# Side-chain replacements in a minibinder against an archaeal ArsR family regulator

The site considered here, on an ArsR family transcriptional regulator from a Thermoprotei archaeon, posed a problem of mixed chemistry. Aliphatic and aromatic side chains lay among arginines, lysines and a glutamate, so a binder had to cover nonpolar surface without stranding nearby charges away from water. All structures were modelled, and every effect on binding is a prediction drawn from those models, not a measurement.

Target sequence: MALPWSRAKHEIEIALRSPANLRVLRVLLQNRGRYVTKYFISKETGIPNPSRIIESLVRLGWVEEQNIGGHRRYRINVENPKVRALQEFFEKVEYL

Starting binder sequence: HKKKSKKEKEELKKAHKEFMVKYHELYEEFIELLLKLLDSGDSDEEERKRILRQLMRIFRQLQRLWDSFVSNNHGFDEEVFDEFIEEFEERQ

Predicted starting complex, target first:
Amino acid sequence: MALPWSRAKHEIEIALRSPANLRVLRVLLQNRGRYVTKYFISKETGIPNPSRIIESLVRLGWVEEQNIGGHRRYRINVENPKVRALQEFFEKVEYL
Amino acid sequence: HKKKSKKEKEELKKAHKEFMVKYHELYEEFIELLLKLLDSGDSDEEERKRILRQLMRIFRQLQRLWDSFVSNNHGFDEEVFDEFIEEFEERQ
Repeated sequence: MALPWSRAKHEIEIALRSPANLRVLRVLLQNRGRYVTKYFISKETGIPNPSRIIESLVRLGWVEEQNIGGHRRYRINVENPKVRALQEFFEKVEYL
Repeated sequence: HKKKSKKEKEELKKAHKEFMVKYHELYEEFIELLLKLLDSGDSDEEERKRILRQLMRIFRQLQRLWDSFVSNNHGFDEEVFDEFIEEFEERQ
């Protein structure tokens, strides 16, 4: 039986939901300042279709989407305070 | 090539389930500590250092489990993983 008032998910729990999310964030942070394609992200992470992860990160405001002529590209939003905190953590643990 | 047989899909589900059992407890601890660190405007510097050290140890353990899984199971199937993530999220 489900509880009637489940705790609301924090955005960090959404952004870091799976190990695949961490891999996508790593690639985007390694390429900060640049827009990259879904294909590039897929190749660098080994995740065949990272679309759901990328779309969730865009909805959270952690990733910026650029659409030029139907060609979608993505860039990590380093102005987001949670992204900056994650970047600092990844640097401290040498994940970047 | 993207098609998998029924037998291959069942083996993949079993492998993901076994991985998730090992991974889930560490991952929940990692998230709890990370949230504590990110929300810790009132914590002193020594406590933040202790939390960070615990996070670093757990993160390395999670990366080792992930690396082992990927090298033994020829990749990651996000749809299968999402089924098990939803089950674990329901426990919260």

The binder had 92 residues and presented three helices. Helix 1 ran along the target from H10 to P19 and also reached F89. Helix 2 covered the target's F89, F90, V93 and Y95, while helix 3 offered carboxylates to its R17 and R52. A script chose the replacements, and each variant was built from and compared with the incumbent, the best design up to that point.

## Helix 2 and the target's aromatic patch

The first variant, carrying L52E, L55R and W66L, was predicted to bind more weakly than the starting design, and yielded no reliable model of the complex. Both binder leucines had rested against the target's F89, and W66 had covered its P19 and R23. Placing charges beside a phenyl ring and shrinking the tryptophan could each have cost nonpolar contact, but their effects could not be separated.

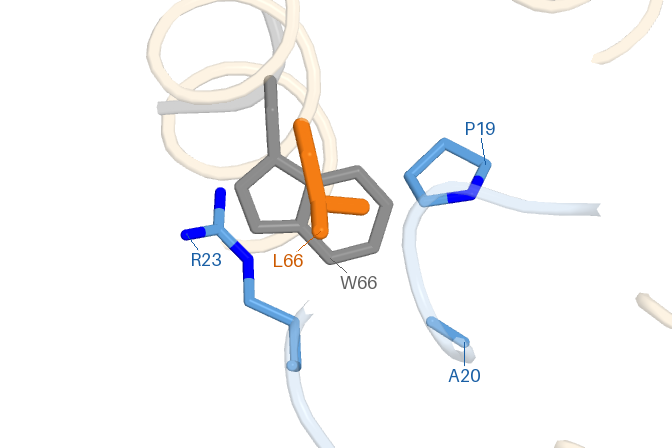
W66L near the target's P19, A20 and R23, with the variant laid onto the earlier design's pose, the old side chain in gray, the new one in orange and target residues in blue. These views use one predicted model apiece and draw its polar contacts as dashes; the text follows the consensus of the predictions, so the two can differ.

F59W left predicted binding essentially unchanged. The binder's phenylalanine had touched the target's F89, F90, V93 and Y95, and tryptophan kept all of these while also reaching L22. The patch apparently had room for a larger ring but offered no clear reward for it, so the starting design remained the incumbent.

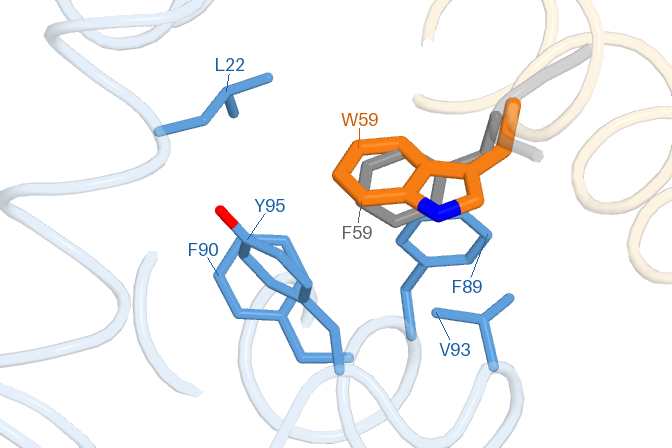
F59W among the target's L22, F89, F90, V93 and Y95.

## Helices 1 and 3 along the target's N-terminal segment

With Y27H, the binder was predicted to bind more tightly. Tyrosine had formed a hydrogen bond to the backbone of the target's L16 and lain against L16 and R17. Histidine preserved the hydrogen bond and the R17 contact but gave up the packing on L16. Since no contact was added, the gain is not readily explained, although a compact polar ring may have fitted more easily against the backbone. This variant became the incumbent.

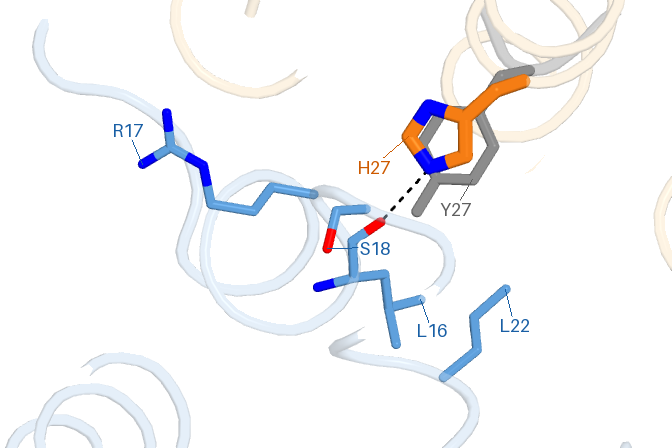
Y27H beside the target's L16, R17, S18 and L22.

E79Q made no appreciable difference to the prediction and was not retained. Neither side chain at this helix 3 position held a lasting contact with the target, which was consistent with the charge being dispensable.

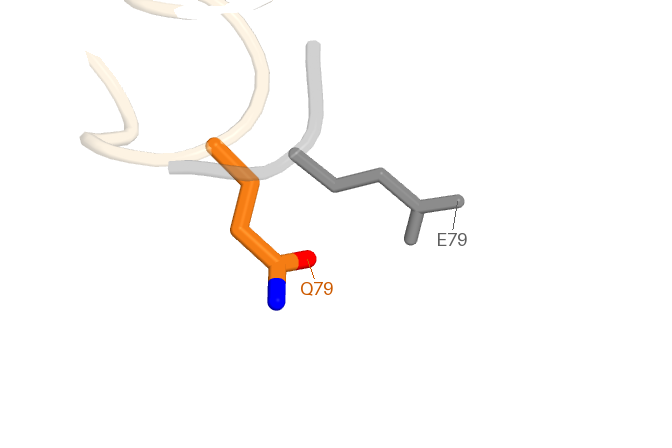
E79Q, with no target residue close enough to be drawn.

The combination of Y23R, I31V and F81Y was predicted to bind much more weakly, and could not be placed on the target with confidence. In the incumbent, Y23 lay on the target's P19 and I31 on its E13 and L16, whereas F81 had no consistent partner. Arginine removed a ring from the proline and brought positive charge to an already basic region, while valine shortened a nonpolar contact. Either was a plausible cause, though the hydroxyl added at position 81 could not be excluded.

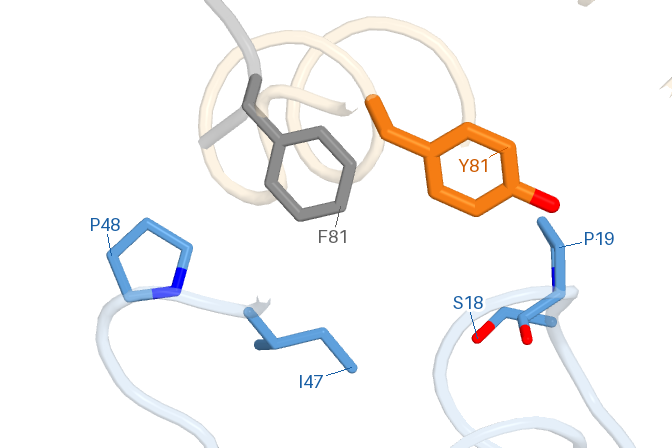
F81Y near the target's S18, P19, I47 and P48, with the variant laid onto the earlier design's pose.

A variant with L35M, L55A and I85Y was predicted to bind more tightly and became the incumbent. Methionine kept the leucine's contacts with the target's H10 and E13 and added I12. Alanine still touched the target's F89, and tyrosine reached its S18 and P19 from a position where isoleucine had made no regular contact.

The binder also moved on the target. Its L38 met the target's K82, its M56 met F89, and its D39 formed a hydrogen bond to H10. In exchange, binder H27 lost its packing on the target's R17, and binder W66 and D67 parted from R23. Longer reach at positions 35 and 85 and less bulk at 55 may have allowed a better seating, but no one replacement could be credited.

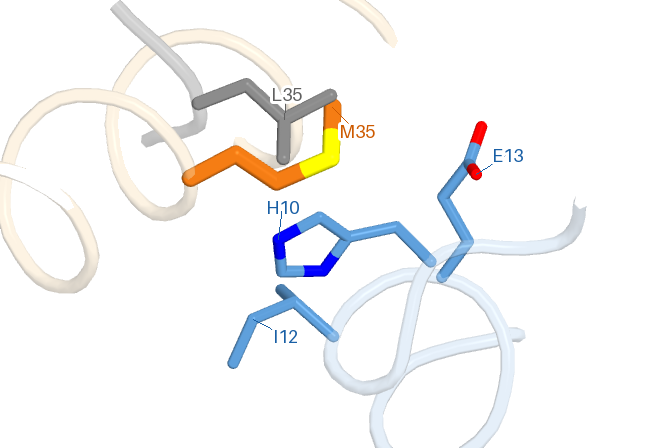
L35M beside the target's H10, I12 and E13.

Tighter binding was also predicted for E78I, which was carried forward. The glutamate had formed a salt bridge with the target's R23, whereas isoleucine only grazed S18. The binder shifted, bringing its F19 onto the target's P19, its Y23 into a hydrogen bond with the R17 backbone, and its H27 back against R17. Binder M35 lost the target's E13, and binder M56 and R60 lost K92. The benefit therefore seemed indirect: an exposed salt bridge often contributes little, and releasing this one may have let helix 1 settle more favorably.

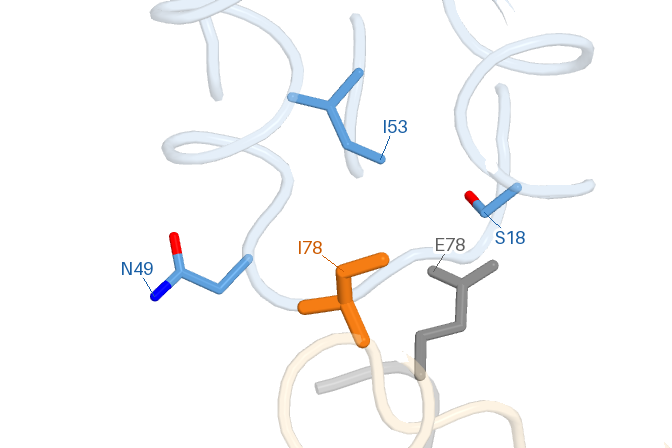
E78I near the target's S18, N49 and I53, with the old binder laid onto the new pose.

D39E was predicted to bind about as well as the incumbent and was set aside. By this stage the aspartate only brushed the target's H10, and the longer glutamate found no stable partner. Lengthening a peripheral carboxylate evidently changed little.

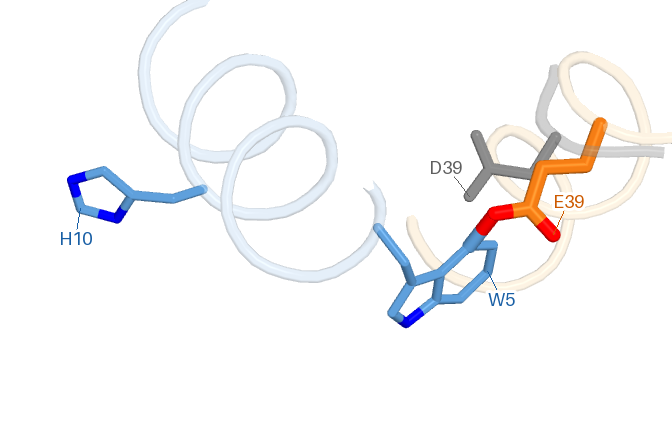
D39E near the target's W5 and H10.

## Binder positions 56 and 59

For M56V, the prediction was weaker binding. Methionine had lain against the target's F89 and V93; valine touched both and K92 as well, and binder M35 regained the target's E13. These contacts did not account for the decline. A short, β-branched side chain may have filled the space less well, and valine is also less favorable than methionine in a helix.

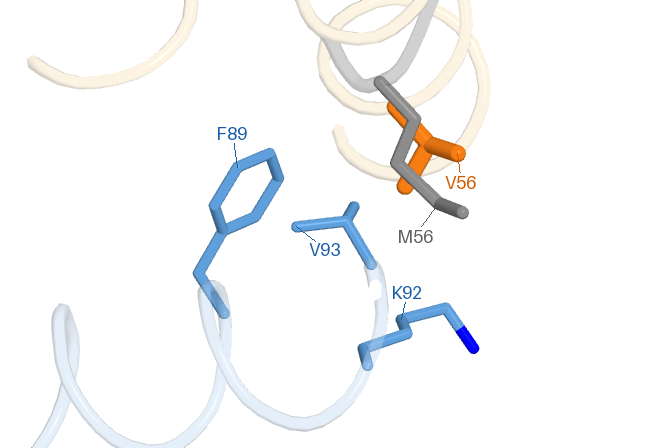
M56V beside the target's F89, K92 and V93.

F59I was likewise predicted to bind more weakly. Of the target's F89, F90, V93 and Y95, isoleucine retained only Y95. The binder slid into another position, in which its M20 touched the target's P19 and its L37 touched F89, but its R48 approached the similarly charged K92. Binder Y23 lost its backbone hydrogen bond, and binder I31 and L38 left the target's I12. Together with the tolerance for tryptophan, this suggested that a broad aromatic face was needed to span the patch.

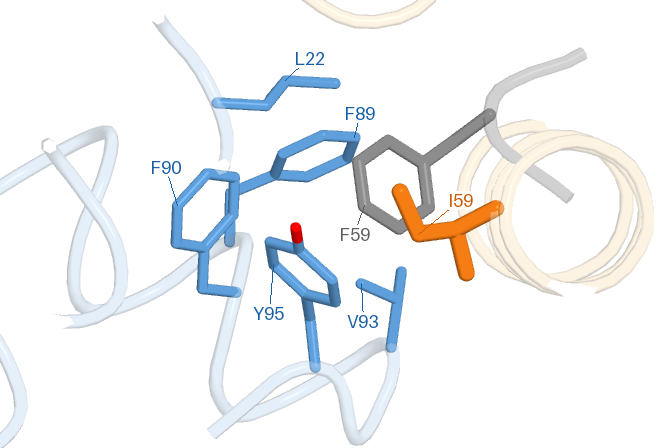
F59I among the target's L22, F89, F90, V93 and Y95.

## Packing and charge across the three helices

Introducing I31M, I78E and Y85P gave a variant predicted to bind more weakly. Methionine kept the target's I12 and L16 but lost E13, and the restored glutamate had no persistent partner. Proline touched the target's S18, whereas tyrosine had by then been resting on R17. The binder shifted, and despite new contacts from its H27, M35 and M56, it lost the helix 1 contacts with the target's P19 and R17 that had accompanied E78I. That reversal may have contributed, as may proline's tendency to disrupt a helix.

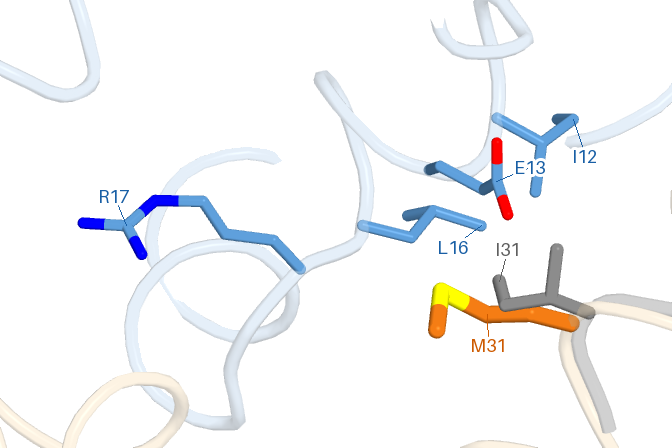
I31M beside the target's I12, E13, L16 and R17.

Y23F, F30L and L34V together were predicted to bind far more weakly. Phenylalanine stayed on the target's P19 but lacked the hydroxyl that had bonded to the R17 backbone. Binder F30 and L34 had both pressed on the target's F89; the new leucine hardly reached it, and valine lay against L16 instead. In the altered pose, binder M56 also left F89, and a new salt bridge from binder D39 to the target's K82 did not compensate. Uncovering F89 and losing the hydrogen bond probably both mattered, in unknown proportions.

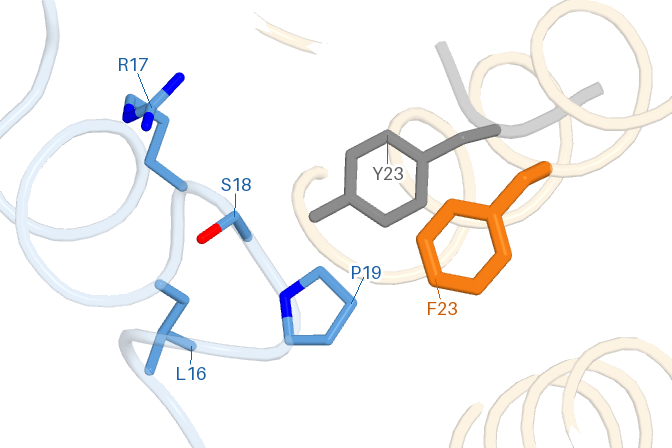
Y23F beside the target's L16, R17, S18 and P19.

Much weaker binding was predicted for the variant bearing I31W, F59H and D82E, for which no dependable complex emerged. Binder I31 had fitted against the target's I12, E13 and L16, where tryptophan may have been too bulky. Histidine put a smaller, polar ring into the hydrophobic patch, and glutamate lengthened a side chain that had bridged the target's R17 and R52. Any of these could have disturbed the fit.

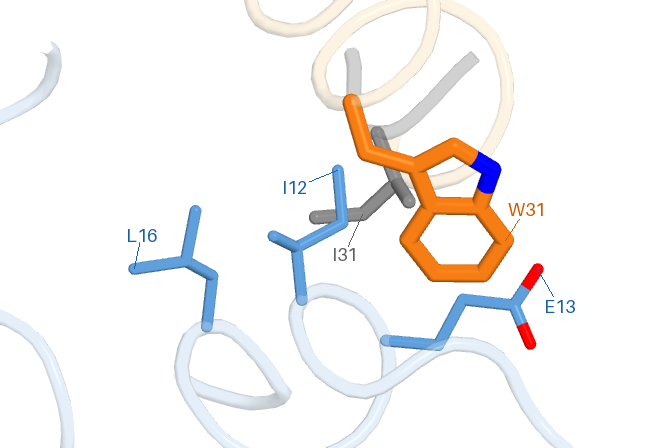
I31W beside the target's I12, E13 and L16.

The variant containing L52Y, E79Q and E86D was predicted to bind more weakly. Tyrosine kept the leucine's contacts with the target's F89 and K92. Glutamine touched the target's P48 in place of a marginal contact with R52, and the shorter acid at position 86 switched its salt bridge from R17 to R52. As the binder moved, its I78 reached the target's I47, but its F19 left P19 and its Y23 lost the backbone hydrogen bond. E79Q had been neutral in an earlier background, which pointed tentatively to the other replacements.

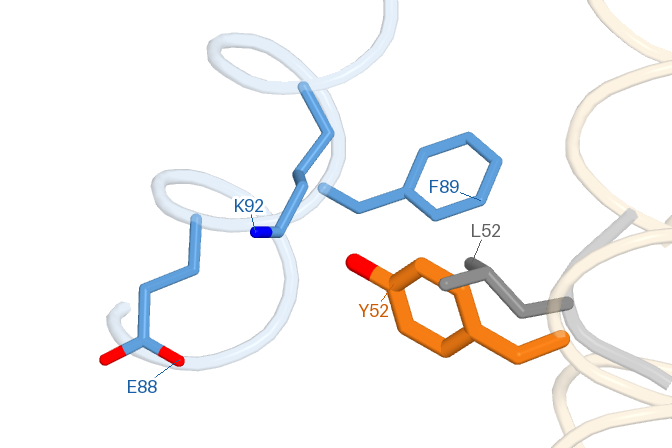
L52Y near the target's E88, F89 and K92.

M56L alone was predicted to bind much more weakly. Leucine retained the target's V93 but lost F89. The neighboring binder F59 also left the target's F89 and F90 while gaining L22, and binder F19 came off P19. Both branched replacements at position 56 had thus fared worse than methionine, suggesting that its slender, flexible chain suited the space beside the F59 ring.

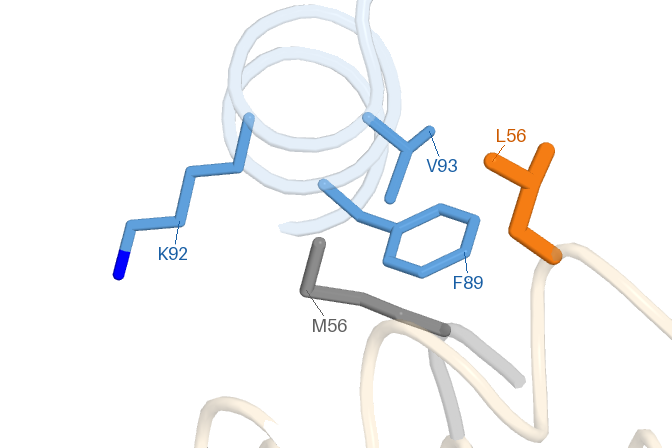
M56L beside the target's F89, K92 and V93.

With L52W, A55R and F59L, predicted binding was again far weaker, and the model gave no trustworthy placement. All three original side chains had touched the target's F89. The variant added bulk and charge around that ring while removing the aromatic side chain at position 59. The result agreed with those for F59I and the earlier variant containing R55, without isolating a cause.

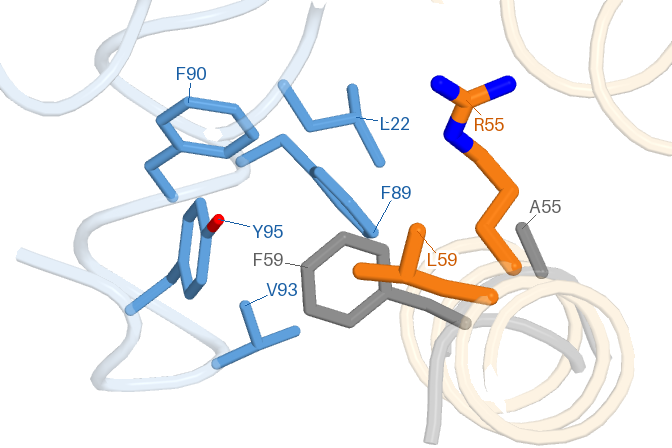
F59L and A55R near the target's L22, F89, F90, V93 and Y95.

M35Q, Y85H and E86Q produced a variant predicted to bind more weakly. Methionine had rested on the target's H10 and I12, whereas glutamine only skimmed A8, K9 and I12. Histidine exchanged the tyrosine's packing on the target's R17 for a hydrogen bond to its backbone and a contact with S18. At position 86, a salt bridge with R17 became a hydrogen bond to R52. Binder E89 picked up the target's R17, but binder Y23 and D82 lost their bonds to it. The new polar contacts apparently did not repay the lost packing and pairing.

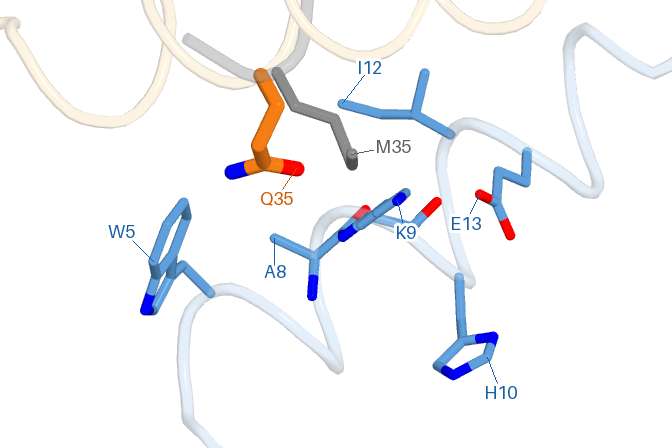
M35Q near the target's W5, A8, K9, H10, I12 and E13.

## The assembled interface

The best design overall carried Y27H, L35M, L55A, E78I and I85Y. It was predicted to bind far more tightly than the starting design, and its interface was modelled with confidence.

Final binder sequence: HKKKSKKEKEELKKAHKEFMVKYHELHEEFIELLMKLLDSGDSDEEERKRILRQAMRIFRQLQRLWDSFVSNNHGFDIEVFDEFYEEFEERQ

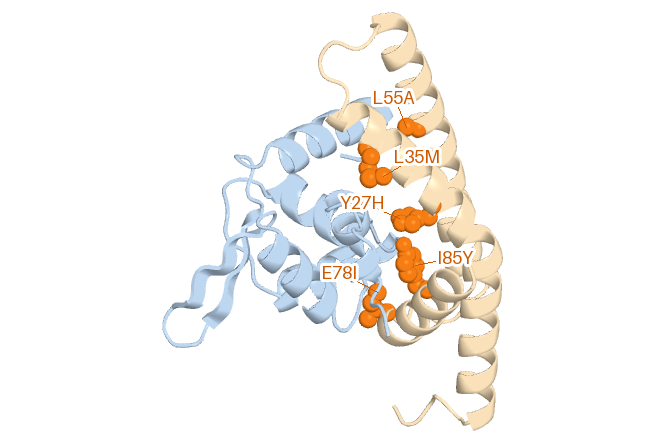
The whole final complex, with the target in pale blue, the binder in pale orange and the side chains that differ from the start as orange spheres.

The predictions favored close nonpolar coverage of the target's F89 by binder F30, L34, L52, A55, M56 and F59. The clearest preferences were for unbranched methionine at position 56 and a large aromatic, phenylalanine or tryptophan, at 59, which also spanned the target's F90, V93 and Y95. Binder I31, M35 and L38 supplied moderately sized nonpolar chains around the target's I12, though the evidence there came only from combined replacements.

Along the target's L16 to P19, the models favored rings able to bond to the backbone: histidine at binder position 27 and, less directly tested, tyrosine at 23. Binder F19, W66, F81 and Y85 added aromatic cover nearby. Binder D82 and E86 paired with the target's R17, D82 also with R52, and binder E89 with K9. Acids were not uniformly useful, however, since isoleucine was preferred at position 78, and conservative changes at 39 and 79 made little difference.

The predictions argued most directly against valine or leucine at binder position 56 and against isoleucine in place of the ring at 59. More tentatively, they discouraged charged or smaller side chains where helix 1 and helix 2 met the target's F89, with the exception of alanine at 55, as well as great bulk at position 31, proline in helix 3, and changes that drew binder Y23 away from the target's backbone.